User: What chemical problem does this site on a helix-turn-helix transcriptional regulator from Mucilaginibacter pose for a nanobody?

Target: MANHKKAEFAATDQDLSMVAKALSHPARIAIMRILAQHKHFTCGEIVEILPLAQPTVSHHLKELMDARLITVAIDGKKSLYDVNWPTWNRYTAQFENMLSAINNAEQKVG

Starting nanobody: QVQLVESGGGVVQAGGSLRLSCAASGSNIFVITMAWYRQAPGNVRRLVAAIDLVGGKTNYEDSVRGRFTISRDNAENTVSLQMNSLKPEDTAIYYCNVEVLNFSRGKKEESWGQGTQVTVSS

The predicted pose of the binder on its target:
């Protein structure tokens, strides 16, 4: 099946799908939890915390950046990673709305 | 350069409860793992319970499982050990232990508290 139907879905459902895909790996969930605790992590610092090799951590960071869940800033020769809080807050609000609507439907149907 | 402040020890009768607390502070550190160890007279220091940041995974010594609960407050860098159904064999000096990432050196470091006495009387 071609990917031709993605544009026919609501923008919020497309956002939810992209976030879910980005968080579909436990390492990426762990990275988000680490970045939420402090600012301005380097890849090397994340590698010190996680039981993963540097190329694996770099891959996961790229996946999170592609989904716009984290940002990178250059400080001299270092790349500093941070949570993209505006995007994270928007996505979590969308998830909360979806979950509430589903839960409310259960009570009405039941 | 990590400072650990332990509290909550004391004397309690068997079957009683105590709650130990340990707060970690320091500049330029990130606390990874927090743990409690204990050392009874004439014995080596042994792990009682640990809780890590990644996944929030807990690990308990078999003899305390179901009676002790470890928890952490990441905002305050504080670890607690709730000790219920205490037995005389739980009598020991309890030590707070933390593993931190030192941002200045980019390496993991370990620090120990001074220890707090727990005495469980029959």
């Amino acid at each position: 099946m071609a990917n031709h139907k993605k544009a026919e879905f609501a923008a919020t459902d497309q956002d939810l799908s992209m976030v879910a895909k980005a968080l579909s790996h436990p390492a990426r969930i762990a990275i988000m939890r680490i970045l939420a605790q402090h600012k301005h992590f380097t890849c090397g610092e994340i590698v010190e915390i996680l039981p993963l090799a540097q190329p694996t951590v770099s891959h996961h960071l790229k996946e999170l950046m592609d989904a716009r869940l984290i940002t990178v800033a250059i400080d001299g020769k270092k790349s500093l990673y941070d949570v993209n809080w505006p995007t994270w807050n928007r996505y979590t609000a969308q998830f909360e709305n979806m979950l509430s609507a589903i839960n409310n439907a259960e009570q009405k149907v039941g | 350069q990590v400072q650990l402040v332990e509290s909550g020890g004391g004397v309690v009768q068997a079957g009683g409860s105590l709650r130990l607390s340990c707060a970690a502070s320091g500049s330029n550190i990130f606390v990874i793992t927090m743990a409690w160890y204990r050392q009874a007279p004439g014995n080596v220091r042994r792990l009682v319970a640990a809780i890590d940041l990644v996944g929030g995974k807990t690990n308990y010594e078999d003899s305390v499982r179901g009676r002790f609960t470890i928890s952490r407050d990441n905002a305050e860098n504080t670890v607690s050990l709730q000790m219920n159904s205490l037995k005389p064999e739980d009598t020991a000096i309890y030590y707070c232990n933390v593993e931190v990432l030192n941002f200045s050196r980019g390496k993991k470091e370990e620090s120990w508290g001074q220890g707090t006495q727990v005495t469980v009387s029959s």

Reply: The site mixes greasy and charged groups. The target's helices present Ile34 and Ile49 alongside Arg33, Gln37, Glu45 and Glu48, while its loops add His38, Phe41, Leu50 and Pro51. A binder must cover hydrocarbon without stranding polar groups away from water. Every structure and binding effect here is computed, not measured. Numbering runs sequentially along each chain, with no antibody scheme.

User: Each variant modifies the incumbent, the best nanobody so far. What does Leu101→Ile/Phe103→Val do in CDR3?

Reply: It underperforms in silico. Originally Leu101 lies against the target's Glu45, Glu48 and Ile49, and Phe103 against His38, Phe41 and Glu45. The variant cannot be placed reliably. Two beta-branched side chains may fit this surface poorly, but their effects cannot be separated.

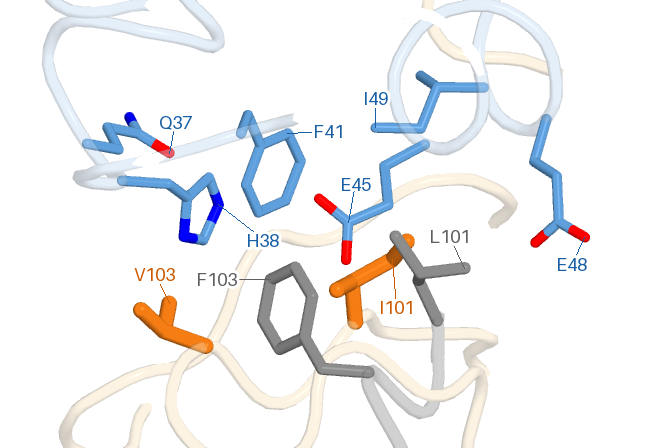
Leu101→Ile/Phe103→Val near Phe41, Glu45 and Ile49, with old side chains gray, new ones orange and target residues blue. These views use one predicted model apiece and draw its polar contacts as dashes; some don't hold up in repeat predictions, and the text doesn't count them.

User: And Gly55→Leu/Gly56→Leu in CDR2?

Reply: Predicted binding is greatly improved, making this the incumbent. The glycines offered almost no contact, whereas Leu55 meets the target's Pro51 and Leu56 rests on Arg33. The binder's Val54 gains a backbone hydrogen bond to Arg33 and contact with Ile49. Binder Phe30 trades His38 for Ile34, and Leu53 leaves Gln37. Covering proline's ring and arginine's hydrocarbon stem plausibly outweighs those losses.

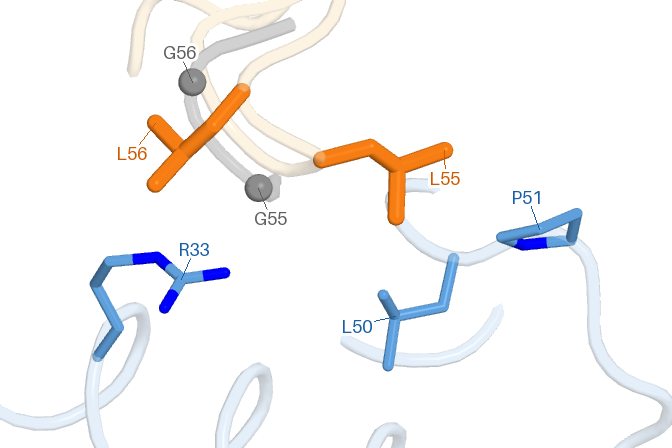
Gly55→Leu/Gly56→Leu with target Arg33, Leu50 and Pro51.

User: What about Phe30→Tyr/Lys108→Arg, in CDR1 and CDR3?

Reply: Predicted binding is essentially unchanged, so the incumbent stays. Tyr30 keeps phenylalanine's contacts with the target's Ile34, Gln37, Phe41 and Ile49, adding a hydrogen bond to Gln37. Where Lys108 leaned on Glu48, arginine bonds to its backbone. Both effects could be small, or they could cancel.

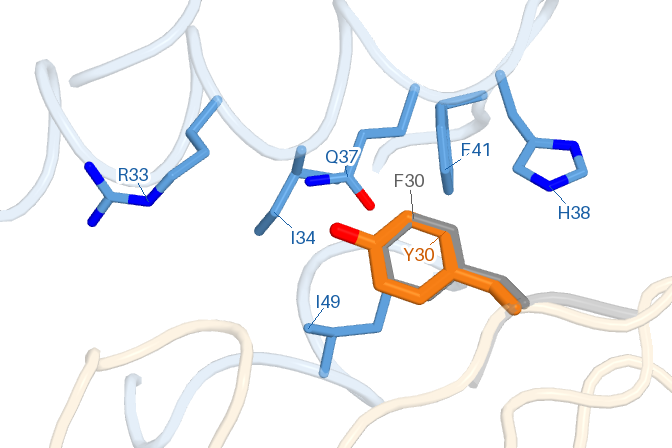
Phe30→Tyr amid target Ile34, Gln37, Phe41 and Ile49.

User: How does Phe30→Val fare?

Reply: The predicted effect is negative. Valine touches the target's Gln37 and His38 but loses Ile34, Phe41 and Ile49. The binder's Val54 also loses Ile49, although Leu101 picks up Phe41. Valine seems too short to span the hydrophobic patch.

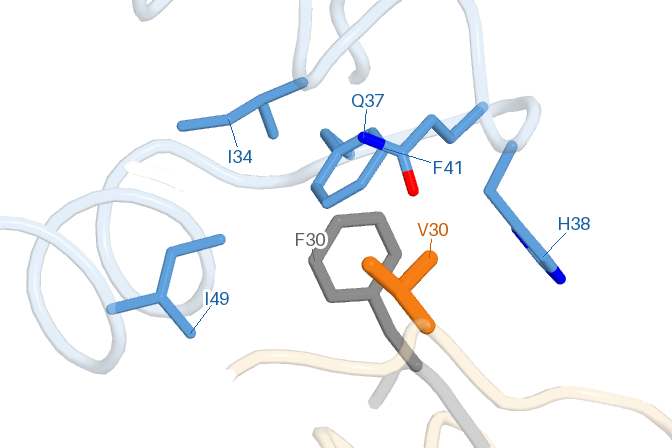
Phe30→Val with target Gln37, His38 and Phe41.

User: And Phe30→Ile/Leu56→Gly?

Reply: This is expected to be a much weaker binder. It removes both the ring on the target's hydrophobic patch and the leucine on Arg33. No dependable binding arrangement emerges, so neither loss can be singled out.

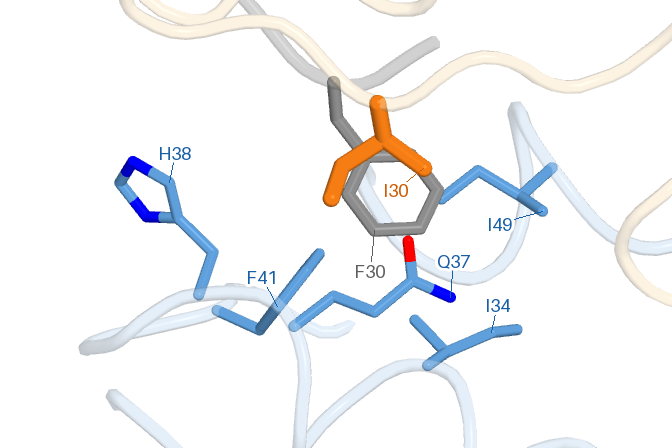
Phe30→Ile with target Ile34, Phe41 and Ile49.

User: What happens with Lys57→Thr/Gly106→Ser, in CDR2 and CDR3?

Reply: It outperforms in silico and becomes the incumbent. Neither residue at binder position 57 holds a lasting contact. Gly106 only grazed the target's Glu48, while Ser106 sits against Glu45 and hydrogen-bonds to it. A hydroxyl suits a carboxylate, making serine the likelier contributor, though the replacements are not tested separately.

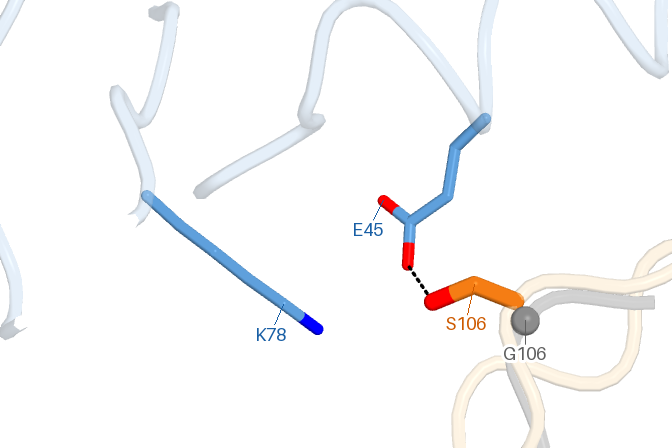
Gly106→Ser with target Glu45 and Lys78.

User: How does Phe30→Leu compare?

Reply: Predicted binding is reduced. Leucine retains the target's Gln37 and Phe41 but lets go of Ile49, as does the binder's Val54. Hydrophobicity alone appears insufficient without the ring's reach.

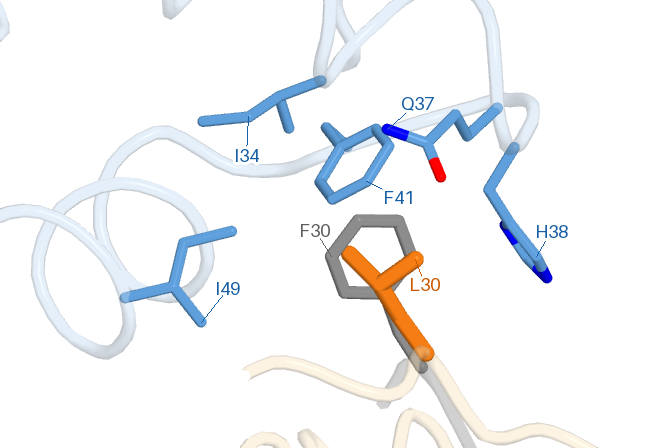
Phe30→Leu with target Gln37, Phe41 and Ile49.

User: And Phe30→Tyr/Ser106→Leu?

Reply: The pair is predicted to be severely damaging. Tyr30 keeps the ring's contacts, adds the target's Ile34 and bonds to Gln37. Leu106, however, cannot make serine's hydrogen bond and hardly reaches Glu45, while the binder's Ile32 loses Ile49. Since tyrosine appeared in a neutral pair earlier, suspicion falls mainly on leucine.

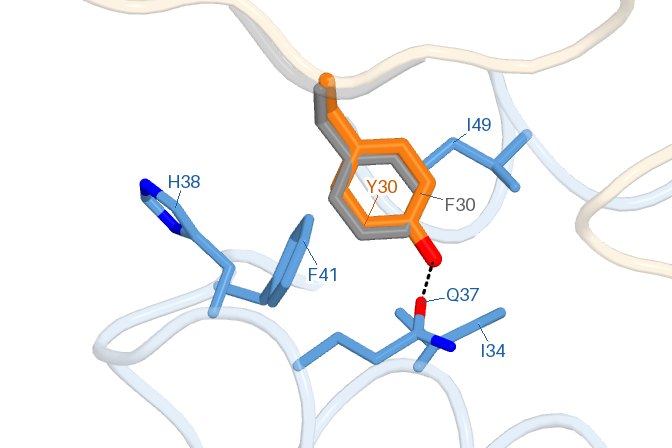
Phe30→Tyr beside target Ile34, Gln37 and Phe41.

User: What does Phe103→Tyr do?

Reply: It is expected to be a weaker binder. The ring still meets the target's His38 and Phe41 but no longer rests on Glu45. The extra hydroxyl gains no hydrogen bond to the target and may nudge the ring out of position.

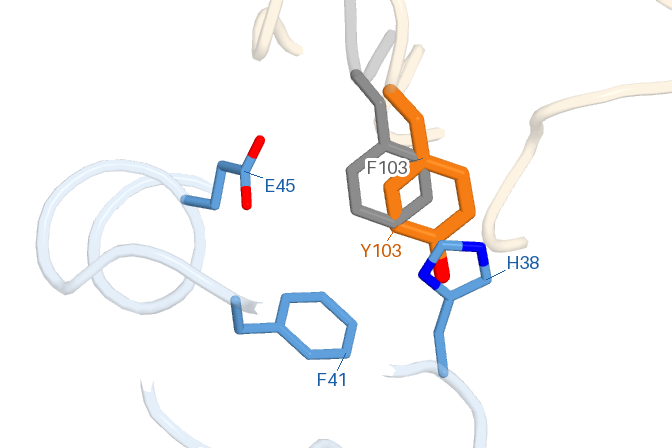
Phe103→Tyr with target His38, Phe41 and Glu45.

User: And Leu55→Tyr?

Reply: The variant underperforms in silico. Tyrosine lies on the target's Leu50 instead of Pro51. Leucine's compact branched shape may suit this loop better than a long aromatic group.

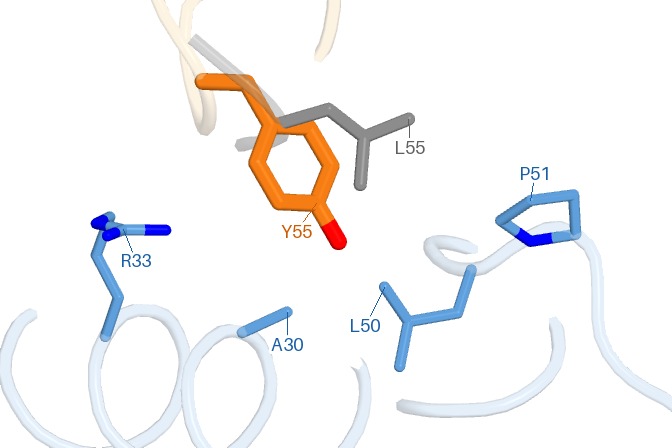
Leu55→Tyr with target Leu50 and Pro51.

User: What about Leu55→Phe/Phe103→Asn?

Reply: The predicted effect is strongly negative. Phe55 keeps the target's Pro51 and adds Leu50. Asn103 hydrogen-bonds to Glu45 but abandons the packing against it, His38 and Phe41. One polar bond probably cannot repay that lost surface, though Phe55 may share the blame.

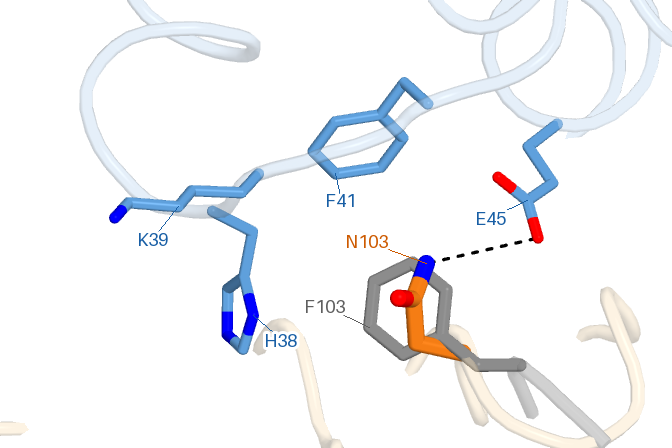
Phe103→Asn with target His38, Phe41 and Glu45.

User: And Leu55→Phe/Leu101→Phe?

Reply: Predicted binding is reduced. Phe55 again covers the target's Leu50 and Pro51, and Phe101 keeps leucine's partners Glu45, Glu48 and Ile49. Elsewhere on the binder, Phe30 loses Phe41, Val54 exchanges Ile34 for Leu50, and Ser106 loses its bond to Glu45. The added bulk seems to unsettle other contacts.

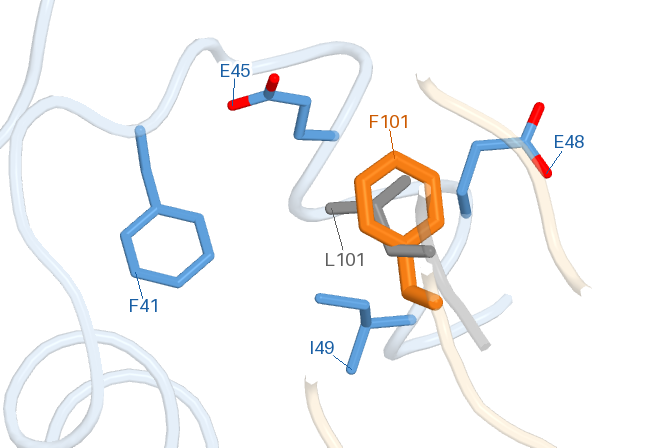
Leu101→Phe with target Glu45, Glu48 and Ile49.

User: How does Leu56→Phe/Ser106→Asn fare?

Reply: It is predicted to be damaging. Phe56 stays on the target's Arg33, but Asn106 only brushes Glu45, without serine's hydrogen bond. Polarity alone may not suffice there, although the phenylalanine could also carry a cost.

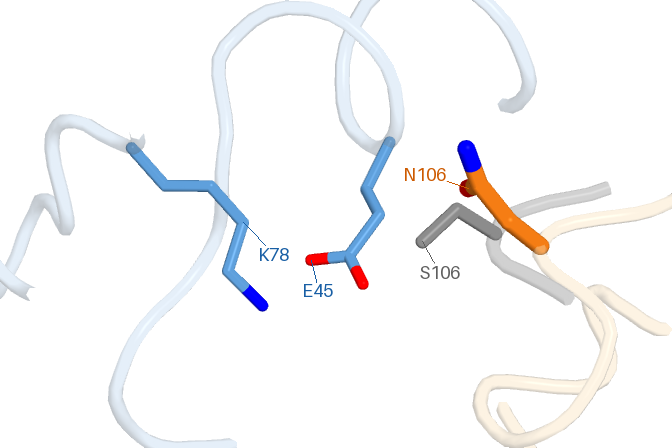
Ser106→Asn with target Glu45 and Lys78.

User: And Phe30→Tyr/Val54→Leu?

Reply: This underperforms by a wide margin in silico. Val54 had nestled against the target's Ile34 and Ile49, its backbone bonded to Arg33. The variant has no trustworthy docked structure to inspect. A longer side chain might crowd that spot, but tyrosine's share is unknown.

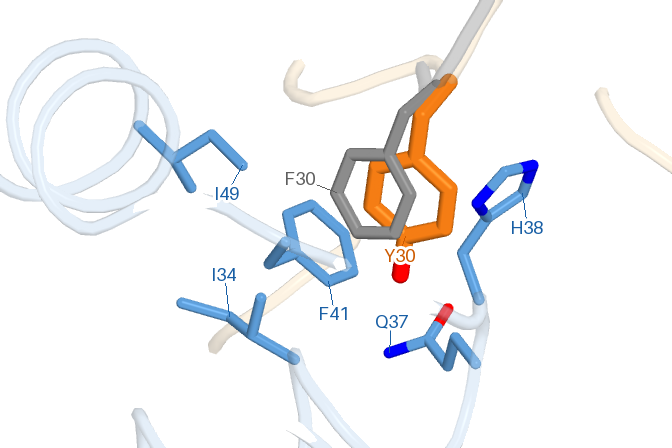
Phe30→Tyr near target Gln37, Phe41 and Ile49, with the variant superimposed on the incumbent's pose.

User: What about Phe30→Leu/Leu55→Ser?

Reply: The predicted effect is negative. Leu30 again falls short of the target's Ile49, and Ser55 gives up Pro51 without finding another partner. Both shed hydrophobic contact, but Phe30→Leu already underperforms alone, so serine's cost is uncertain.

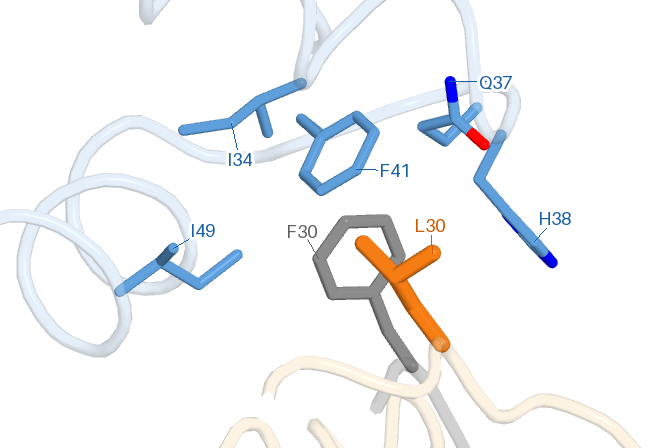
Phe30→Leu near target Gln37, Phe41 and Ile49.

User: And Lys108→Arg by itself?

Reply: It is predicted to be advantageous and becomes the incumbent. Lysine scarcely touched the target's Glu48. Arg108 rests against it, bonds to it through its own backbone, and hydrogen-bonds to the backbones of Glu48 and Ile49. Arginine's several donors plausibly suit the carbonyls at this helix end. The earlier neutral pair included Tyr30 and lacked Thr57 and Ser106, so context may matter.

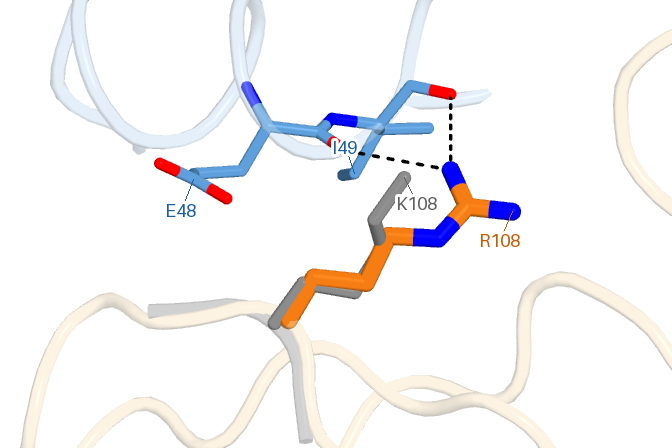
Lys108→Arg with target Glu48 and Ile49.

User: Which design is best overall?

Reply: The one carrying Gly55→Leu/Gly56→Leu/Lys57→Thr/Gly106→Ser/Lys108→Arg. It has a confidently modelled interface and is expected to be a much stronger binder than the starting nanobody.

Final nanobody: QVQLVESGGGVVQAGGSLRLSCAASGSNIFVITMAWYRQAPGNVRRLVAAIDLVLLTTNYEDSVRGRFTISRDNAENTVSLQMNSLKPEDTAIYYCNVEVLNFSRSKREESWGQGTQVTVSS

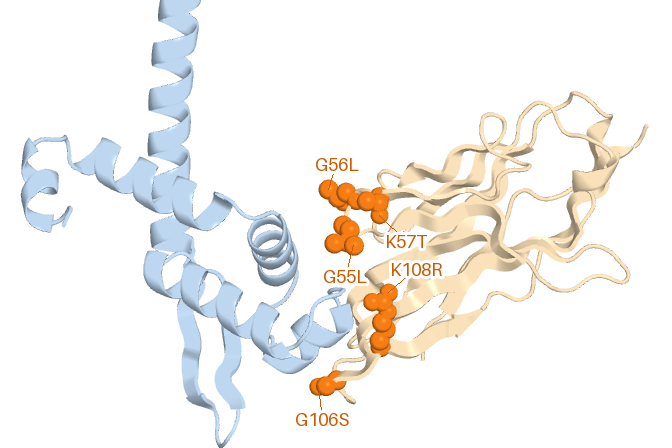
The final complex, with the target pale blue, the binder pale orange and side chains differing from the start as orange spheres.

User: So what does this target want from a binder?

Reply: The predictions favor a closely fitted hydrophobic core with precise hydrogen bonds around it. On the binder, that means phenylalanine at 30, spanning the target's Ile34, Phe41 and Ile49, and at 103, covering His38, Phe41 and Glu45. Binder Ile32, Val54 and Leu101 surround the target's Ile49, while leucines at 55 and 56 cover Pro51 and Arg33. For polar contacts, they favor a small hydroxyl at binder position 106 for Glu45, and arginine at 108 for the backbone of Glu48 and Ile49.

They disfavor aliphatic replacements at 30 and tyrosine at 55 or 103. Less certainly, since the evidence comes from pairs, they argue against enlarging 54, 101 or 106, or trading a well-seated ring for a single hydrogen bond.